User: An arginine keeps company with two phenylalanines at this site on a galactose-binding like protein from Agaricomycetes. How does my nanobody meet it?

Target: MTQDTANIEPLLNKESRTKVSSTLDKSVGKKHLTDGSPETCWTSKQNLPQFVSIDFDQPVIPKVVHFTFQGGFVGTRCKLYGRPGGGGGDDASSTAAAGEEILISDQIYPEDNNRAQVFDLPENLKPIKHLKFVFEESSDMFGRITIYNMQIYGRVLEEAGQDAIS

Starting nanobody: QVQLVESGGGLVQAGGSLRLSCAASGSSISLYDMGWYRQAPGKQREVVATSTSEGETKYADSVKGRFTISRDNDKNTVDLQMNNLKPEDTADYYCRAIRLGWPLGQNNYWGQGTQVTVSS

The predicted pose of the binder on its target:
Amino acid sequence: MTQDTANIEPLLNKESRTKVSSTLDKSVGKKHLTDGSPETCWTSKQNLPQFVSIDFDQPVIPKVVHFTFQGGFVGTRCKLYGRPGGGGGDDASSTAAAGEEILISDQIYPEDNNRAQVFDLPENLKPIKHLKFVFEESSDMFGRITIYNMQIYGRVLEEAGQDAIS
Amino acid sequence: QVQLVESGGGLVQAGGSLRLSCAASGSSISLYDMGWYRQAPGKQREVVATSTSEGETKYADSVKGRFTISRDNDKNTVDLQMNNLKPEDTADYYCRAIRLGWPLGQNNYWGQGTQVTVSS
Repeated sequence: MTQDTANIEPLLNKESRTKVSSTLDKSVGKKHLTDGSPETCWTSKQNLPQFVSIDFDQPVIPKVVHFTFQGGFVGTRCKLYGRPGGGGGDDASSTAAAGEEILISDQIYPEDNNRAQVFDLPENLKPIKHLKFVFEESSDMFGRITIYNMQIYGRVLEEAGQDAIS
Repeated sequence: QVQLVESGGGLVQAGGSLRLSCAASGSSISLYDMGWYRQAPGKQREVVATSTSEGETKYADSVKGRFTISRDNDKNTVDLQMNNLKPEDTADYYCRAIRLGWPLGQNNYWGQGTQVTVSS
């Protein structure tokens, strides 16, 4: 056991800056990904892949991901990418053009159910300011995905140098 | 609160046709994605055809060109026309209503099923 487990905290809250590939309608928007309510959700439009991305104000080291999907609309094969420098091209066809992208995990295979599901991420990840979950498969024939809750646990790193200027 | 009752199953010879019907009550099917599923003995239940609440349809590869899903919002029914039936189409057929994005526990309803047997 290492210092990596010290200061593990939730990285998402209702103020998190998220983007999604698509939204079915206004009632199932991206804000519901992080509001912690089983009554509300994000639902994508049709077709795969679908994505969810997050921009952080400070560098983070993610450790664990939690998803709660609607059964029948589960992203059953997910890849997680990160960038040190933050956002940019978030569509699936142009991620490389927006800057360096690092594959964090291709071992995220949510089961087709309604339960909260937990996925450990690889150790020794470098700090990142942008995370992107790309869902390449769905239990829905139309490629729709519904997520009631998403959380990431990890470390938030402080920004160096601000005190040095004062 | 939607209740679904399937009908139209039976015994048919290979190459024949059947039309299954799913009668819904308690709510309008216009609010739901509707689907037909089937389960053969000893196999997992699989989706056969789906119609979104907007009326768009998709089919399993094994039934494309042979099966057609259709809605009648006025009659509150969803039908499955099955043509050129094969012995491998033998299964219990189920109607499903799904209200995408609704609260857990209020978004998924199944009928009791109707049996289809295709003899060779």

Reply: All structures and binding outcomes here are computed predictions, not measurements. Numbering is sequential along each chain, without an antibody scheme.

That arginine, target R144, forms a salt bridge with D33 in the binder's CDR1. CDR2 covers target M141 and F142, while CDR3 packs against target F73 and hydrogen-bonds to Q70 and Y148. Each round changes the template, meaning the best design so far.

User: Characterise the binding outcome of Y59R with W102Y.

Reply: Predicted binding improves, and both changes enter the template. Position 59 in CDR2 still only grazes target M141, and 102 in CDR3 keeps its backbone hydrogen bond to target Y148. Binder T50 gains packing against M141, but neither change can be credited alone.

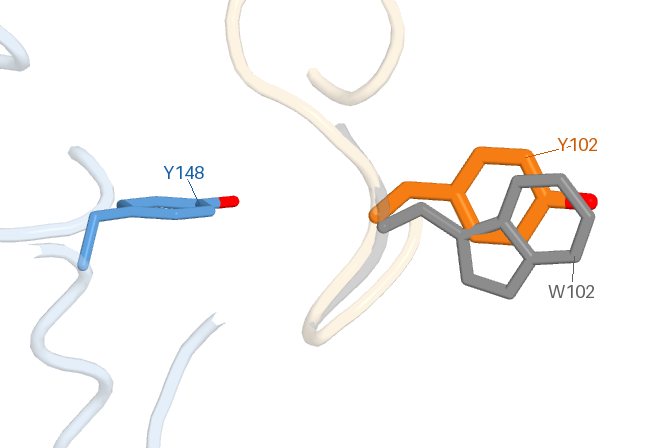
W102Y beside target Y148, with the old side chain gray, the new one orange and target residues blue. In every panel, a dashed line is a polar contact in that particular model; the text counts only contacts that most of the models share.

User: How would you categorise R99N with L100H?

Reply: Affinity-reducing, by prediction, so the template stands. In CDR3, position 99 keeps its backbone bond to target Q70. H100 hydrogen-bonds to target R144 but gives up leucine's packing on L24 and T43, and binder G101 loses its bond to Q70. A polar ring may fit this patch less well than an aliphatic chain.

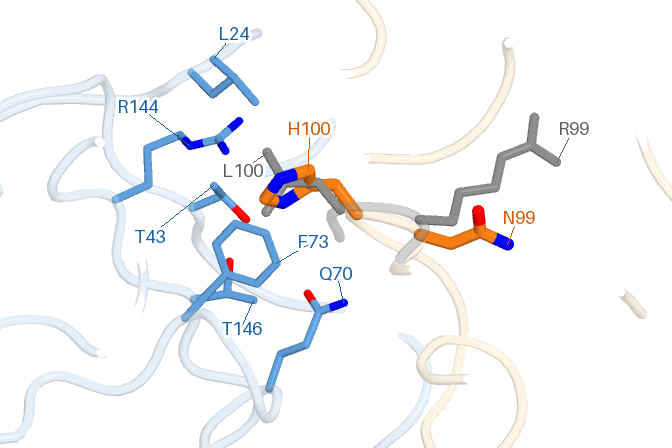
L100H and R99N with target L24, T43, Q70, F73 and R144.

User: Is T50F likely to gain or lose affinity?

Reply: Likely neither; predicted affinity holds, and T50 stays. This CDR2 position trades contact with target M141 for F142, plausibly an even exchange of nonpolar surfaces.

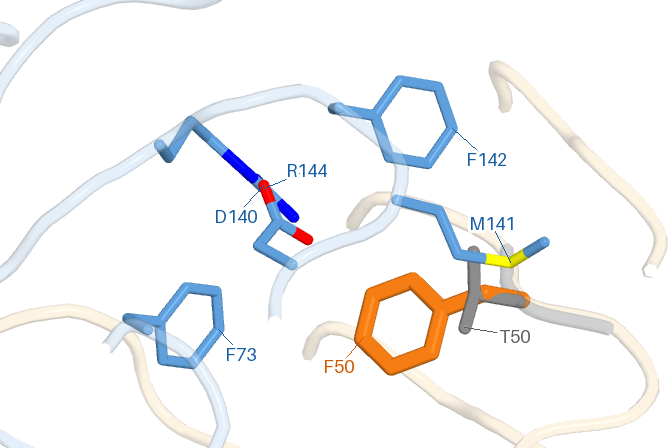
T50F with target M141 and F142.

User: Should L100I be avoided?

Reply: No, it boosts predicted binding and joins the template. Isoleucine keeps target T43, F73 and R144 while letting go of L24. The contacts don't explain the gain, though branching nearer the backbone may steady the loop.

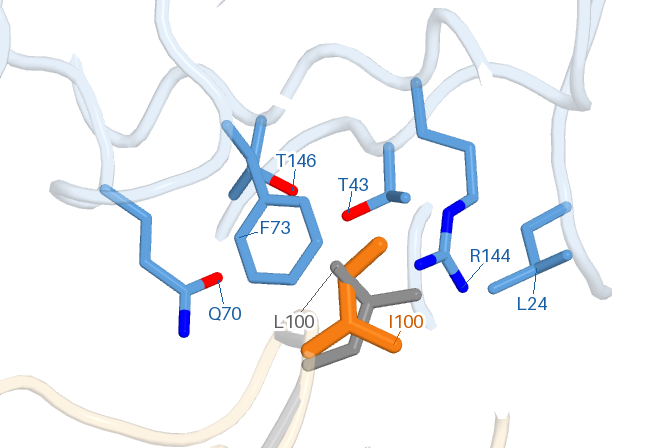
L100I among target L24, T43, F73 and R144.

User: What is the outcome of D33G with G101N?

Reply: Predicted binding is greatly impaired, and neither is kept. Glycine loses the salt bridge to target R144, and binder I100 also loses contact with that arginine. In CDR3, N101 swaps the backbone bond to target Q70 for a bond to S27 and packing on V28. CDR2 sheds hydrogen bonds too, and new links, including a salt bridge from binder R96 to target D112, apparently cannot compensate.

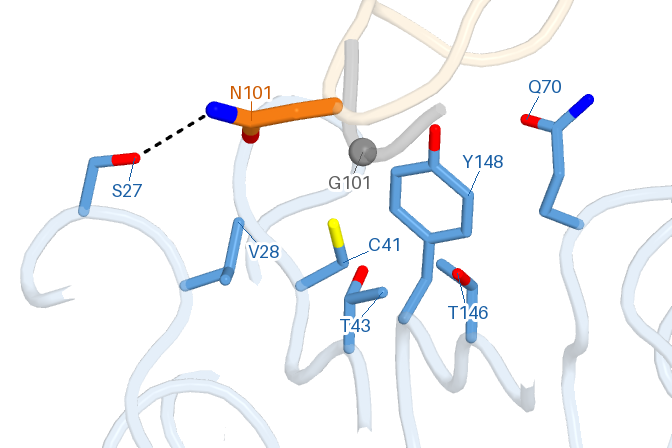
G101N with target S27, V28 and Q70.

User: Categorise G101A on its own.

Reply: It is predicted to reduce affinity, so glycine stays. The backbone bond to target Q70 survives, leaving no obvious cause in the contacts. The loop may need a conformation that glycine adopts more easily.

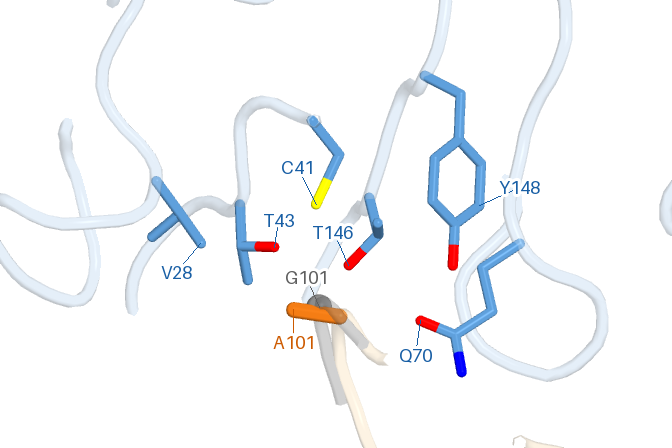
G101A with target V28, Q70 and Y148.

User: Assess T52S with R99P.

Reply: The pair is expected to lose a great deal of affinity and is set aside. Without threonine's methyl group, position 52 in CDR2 leaves target F142. Proline, which has no backbone NH, merely brushes target Q70 where arginine made a backbone bond. The pose shifts, pulling binder I100 off target T43 and R144 and bringing binder D33 near the like-charged target D140. Either change could contribute.

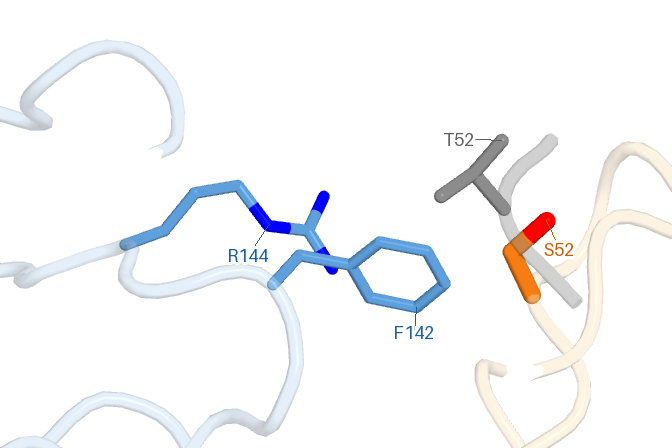
T52S with target F142 and R144.

User: Should R96Y with Y102F be avoided?

Reply: Not necessarily; it is neutral in the predictions, and the template stands. In CDR3, R96 only skims target G71 and G72, and tyrosine finds no lasting contact. F102 keeps the backbone bond to target Y148, which needs no ring hydroxyl from the binder. Elsewhere, binder T50 gains target F142, while binder K58 loses a bond to target M141's backbone.

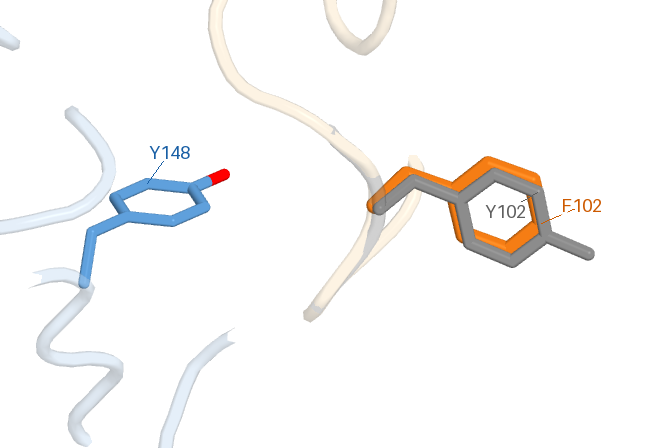
Y102F beside target Y148.

User: Characterise I98D.

Reply: Predicted binding is essentially unchanged, and I98 remains. Aspartate still rests against target F73, and binder N107 gains a hydrogen bond to target N114. This CDR3 position seems to tolerate a charge.

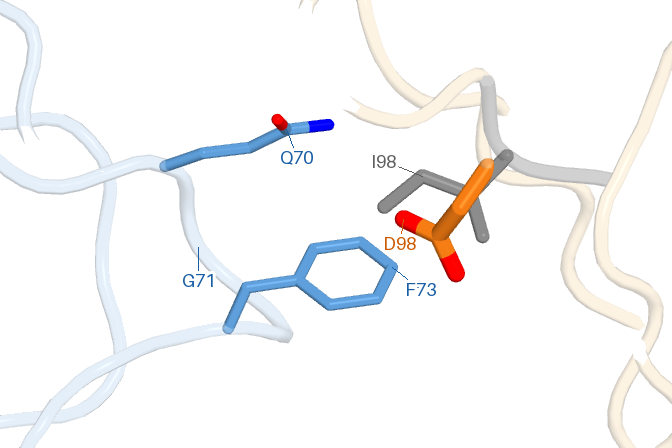
I98D with target Q70, G71 and F73.

User: Which category fits D33W with E56S?

Reply: Strongly affinity-reducing, as computed, so neither is kept. The changes remove the acids that pair with target R144 and, from CDR2, hydrogen-bond to target Q46. The variant has no reliable predicted placement, so its new contacts cannot be described.

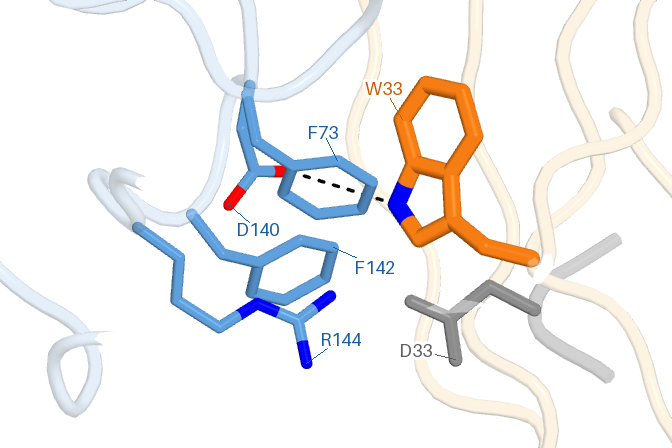
D33W with target F73, D140, F142 and R144.

User: Would E56S with L104V gain or lose affinity?

Reply: It is expected to lose heavily, and the template holds. Serine still touches target F142 but loses the bond to Q46. In CDR3, valine keeps target Y148 but loses N114. Both side chains may simply be too short.

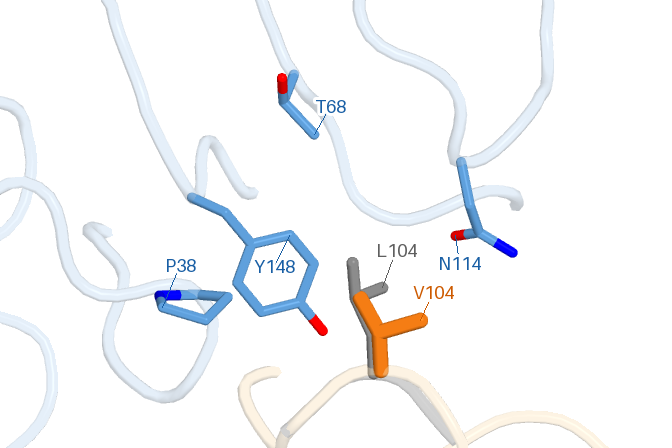
L104V with target N114 and Y148.

User: Should E56W be avoided?

Reply: Yes, predicted binding drops, so E56 stays. Tryptophan retains the packing on target F142 without the hydrogen bond to Q46. This single change suggests that glutamate's polar tip supplies something a large ring cannot replace.

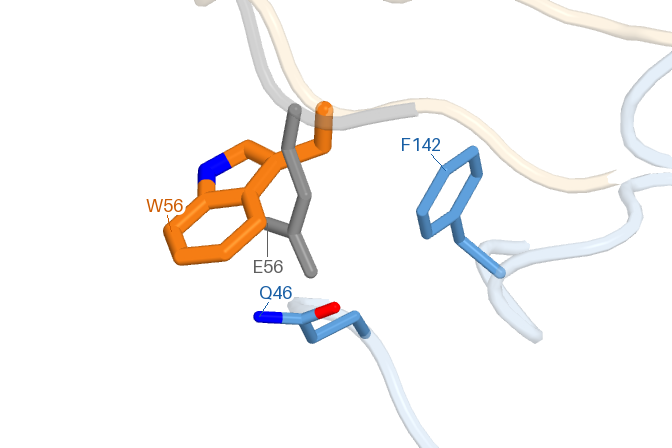
E56W with target Q46 and F142.

User: Characterise Y102F with N108D.

Reply: Modelled binding improves, and both enter the template. F102 keeps the backbone bond to target Y148. In CDR3, N108 has no stable contact, whereas D108 just reaches target G71. Y102F was neutral alongside R96Y, which hints at a role for N108D, but no round isolates it and so light a contact explains little.

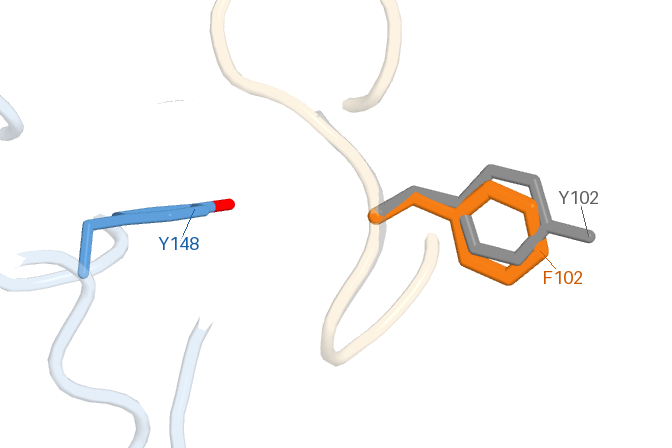
Y102F next to target Y148.

User: Categorise I100Y.

Reply: Sharply affinity-reducing, by prediction; I100 stays. Tyrosine keeps target T43, F73 and R144 and adds L24, but the neighbouring binder G101 loses its backbone bond to target Q70. The ring may displace the loop, and the same bond disappears in the H100 variant.

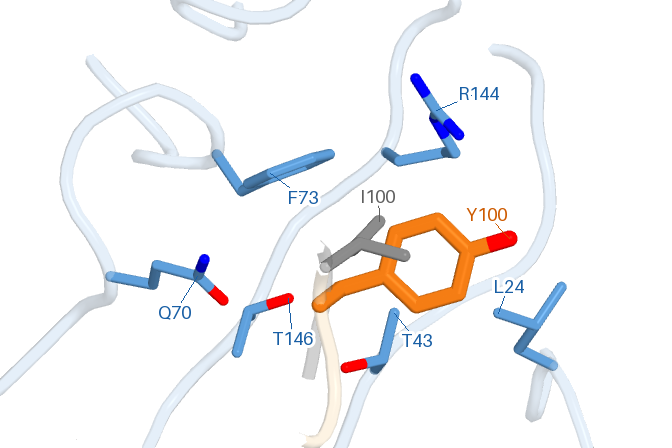
I100Y among target L24, T43, Q70, F73 and R144.

User: Assess K58N.

Reply: Predicted affinity probably holds, and the template keeps K58. Asparagine preserves this CDR2 position's packing on target M141 and F142 and hydrogen-bonds to the M141 backbone, so lysine's charge looks dispensable.

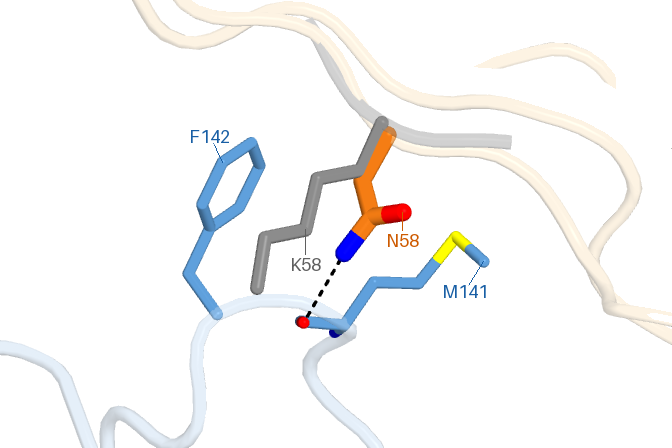
K58N with target M141 and F142.

User: Should G101Y with L104Y be avoided?

Reply: Yes, computed binding falls, and neither is kept. Y101 exchanges the backbone bond to target Q70 for packing on V28 and C41, while Y104 leaves target N114 and Y148 for E39. Binder R99 and N107 lose their bonds to target Q70 and Y148, respectively. New contacts, including a backbone bond from binder I100 to target T146, seem a poor substitute.

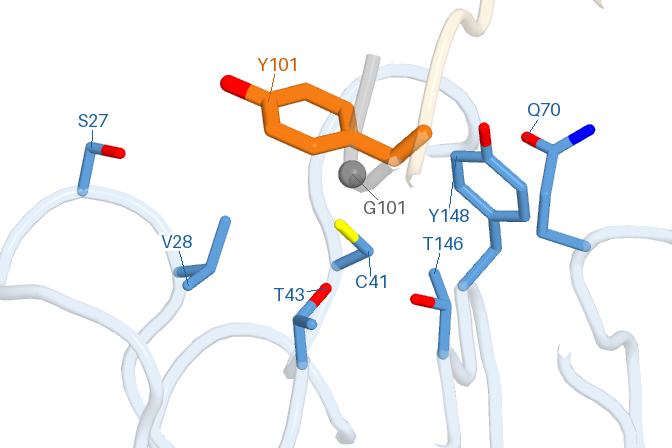
G101Y with target V28, C41 and Q70.

User: What is the outcome of D33G with R96G?

Reply: Predicted binding is severely impaired, so the template stands. The salt bridge to target R144 goes, as does the hydrogen bond that R96 makes in this template to target G71's backbone. Neither glycine holds a contact, though binder L104 picks up target P38. Every variant lacking D33 fares far worse, which implicates the bridge, but each carries a second change.

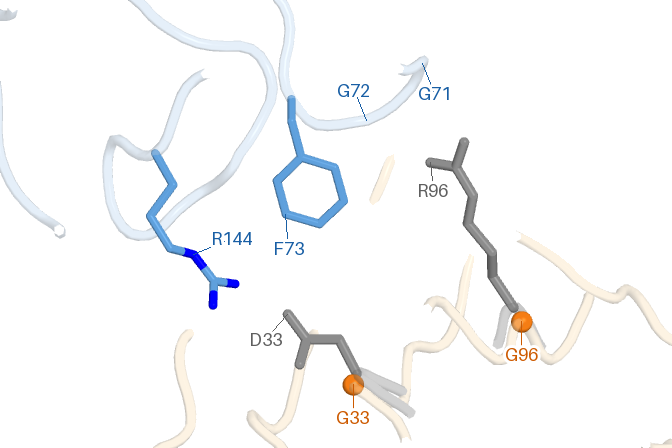
D33G and R96G with target G71, G72, F73 and R144.

User: Categorise R96A with I100P.

Reply: It is predicted to reduce affinity greatly and is set aside. Alanine loses the bond to target G71, and proline keeps only target F73, giving up T43 and R144. Proline may also distort the loop, though the two changes cannot be separated.

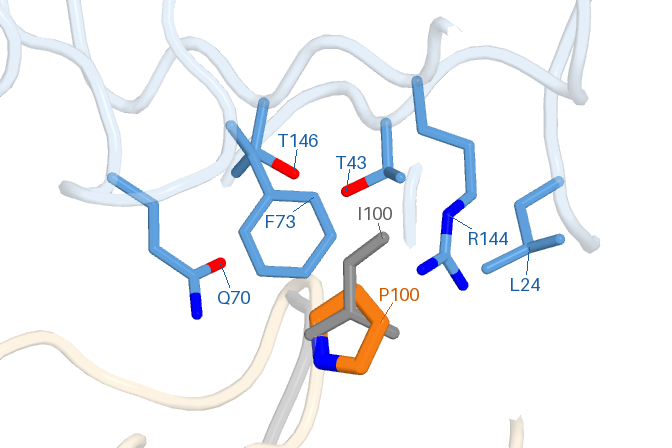
I100P with target T43, F73 and R144.

User: Which design is best overall, and what does this target want?

Reply: The best carries Y59R, L100I, W102F (by way of tyrosine) and N108D. Its predicted binding is far better than the starting nanobody's, and its interface is modelled with confidence.

Final nanobody: QVQLVESGGGLVQAGGSLRLSCAASGSSISLYDMGWYRQAPGKQREVVATSTSEGETKRADSVKGRFTISRDNDKNTVDLQMNNLKPEDTADYYCRAIRIGFPLGQNDYWGQGTQVTVSS

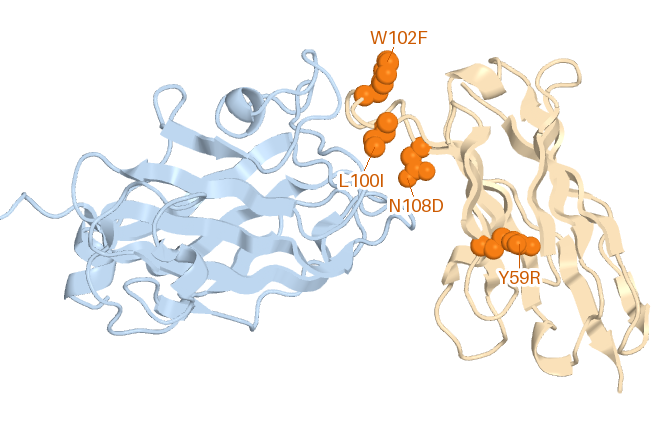
The final complex, with the target pale blue, the binder pale orange and side chains that differ from the start as orange spheres.

The predictions favor an acid at binder position 33 facing target R144, and a glutamate at 56 reaching target Q46. Binder V47, T50, T52 and K58 cover the target's M141 and F142 patch, with some latitude at 50 and 58.

In CDR3, they favor a compact, branched isoleucine at 100 against target T43, F73 and R144, followed by glycine at 101, with the backbones of 99 and 101 bonded to target Q70. Binder F102, L104 and N107 engage target Y148, and binder R96 bonds to target G71. Position 98 accepts either isoleucine or aspartate.

The clearest things to avoid are tyrosine at 100, even a methyl side chain at 101 and tryptophan at 56. Paired changes also argue against losing D33, putting proline at 99 or 100, and shortening 52, 56 or 104. Extra packing that costs this interface its polar contacts tends to lower predicted binding.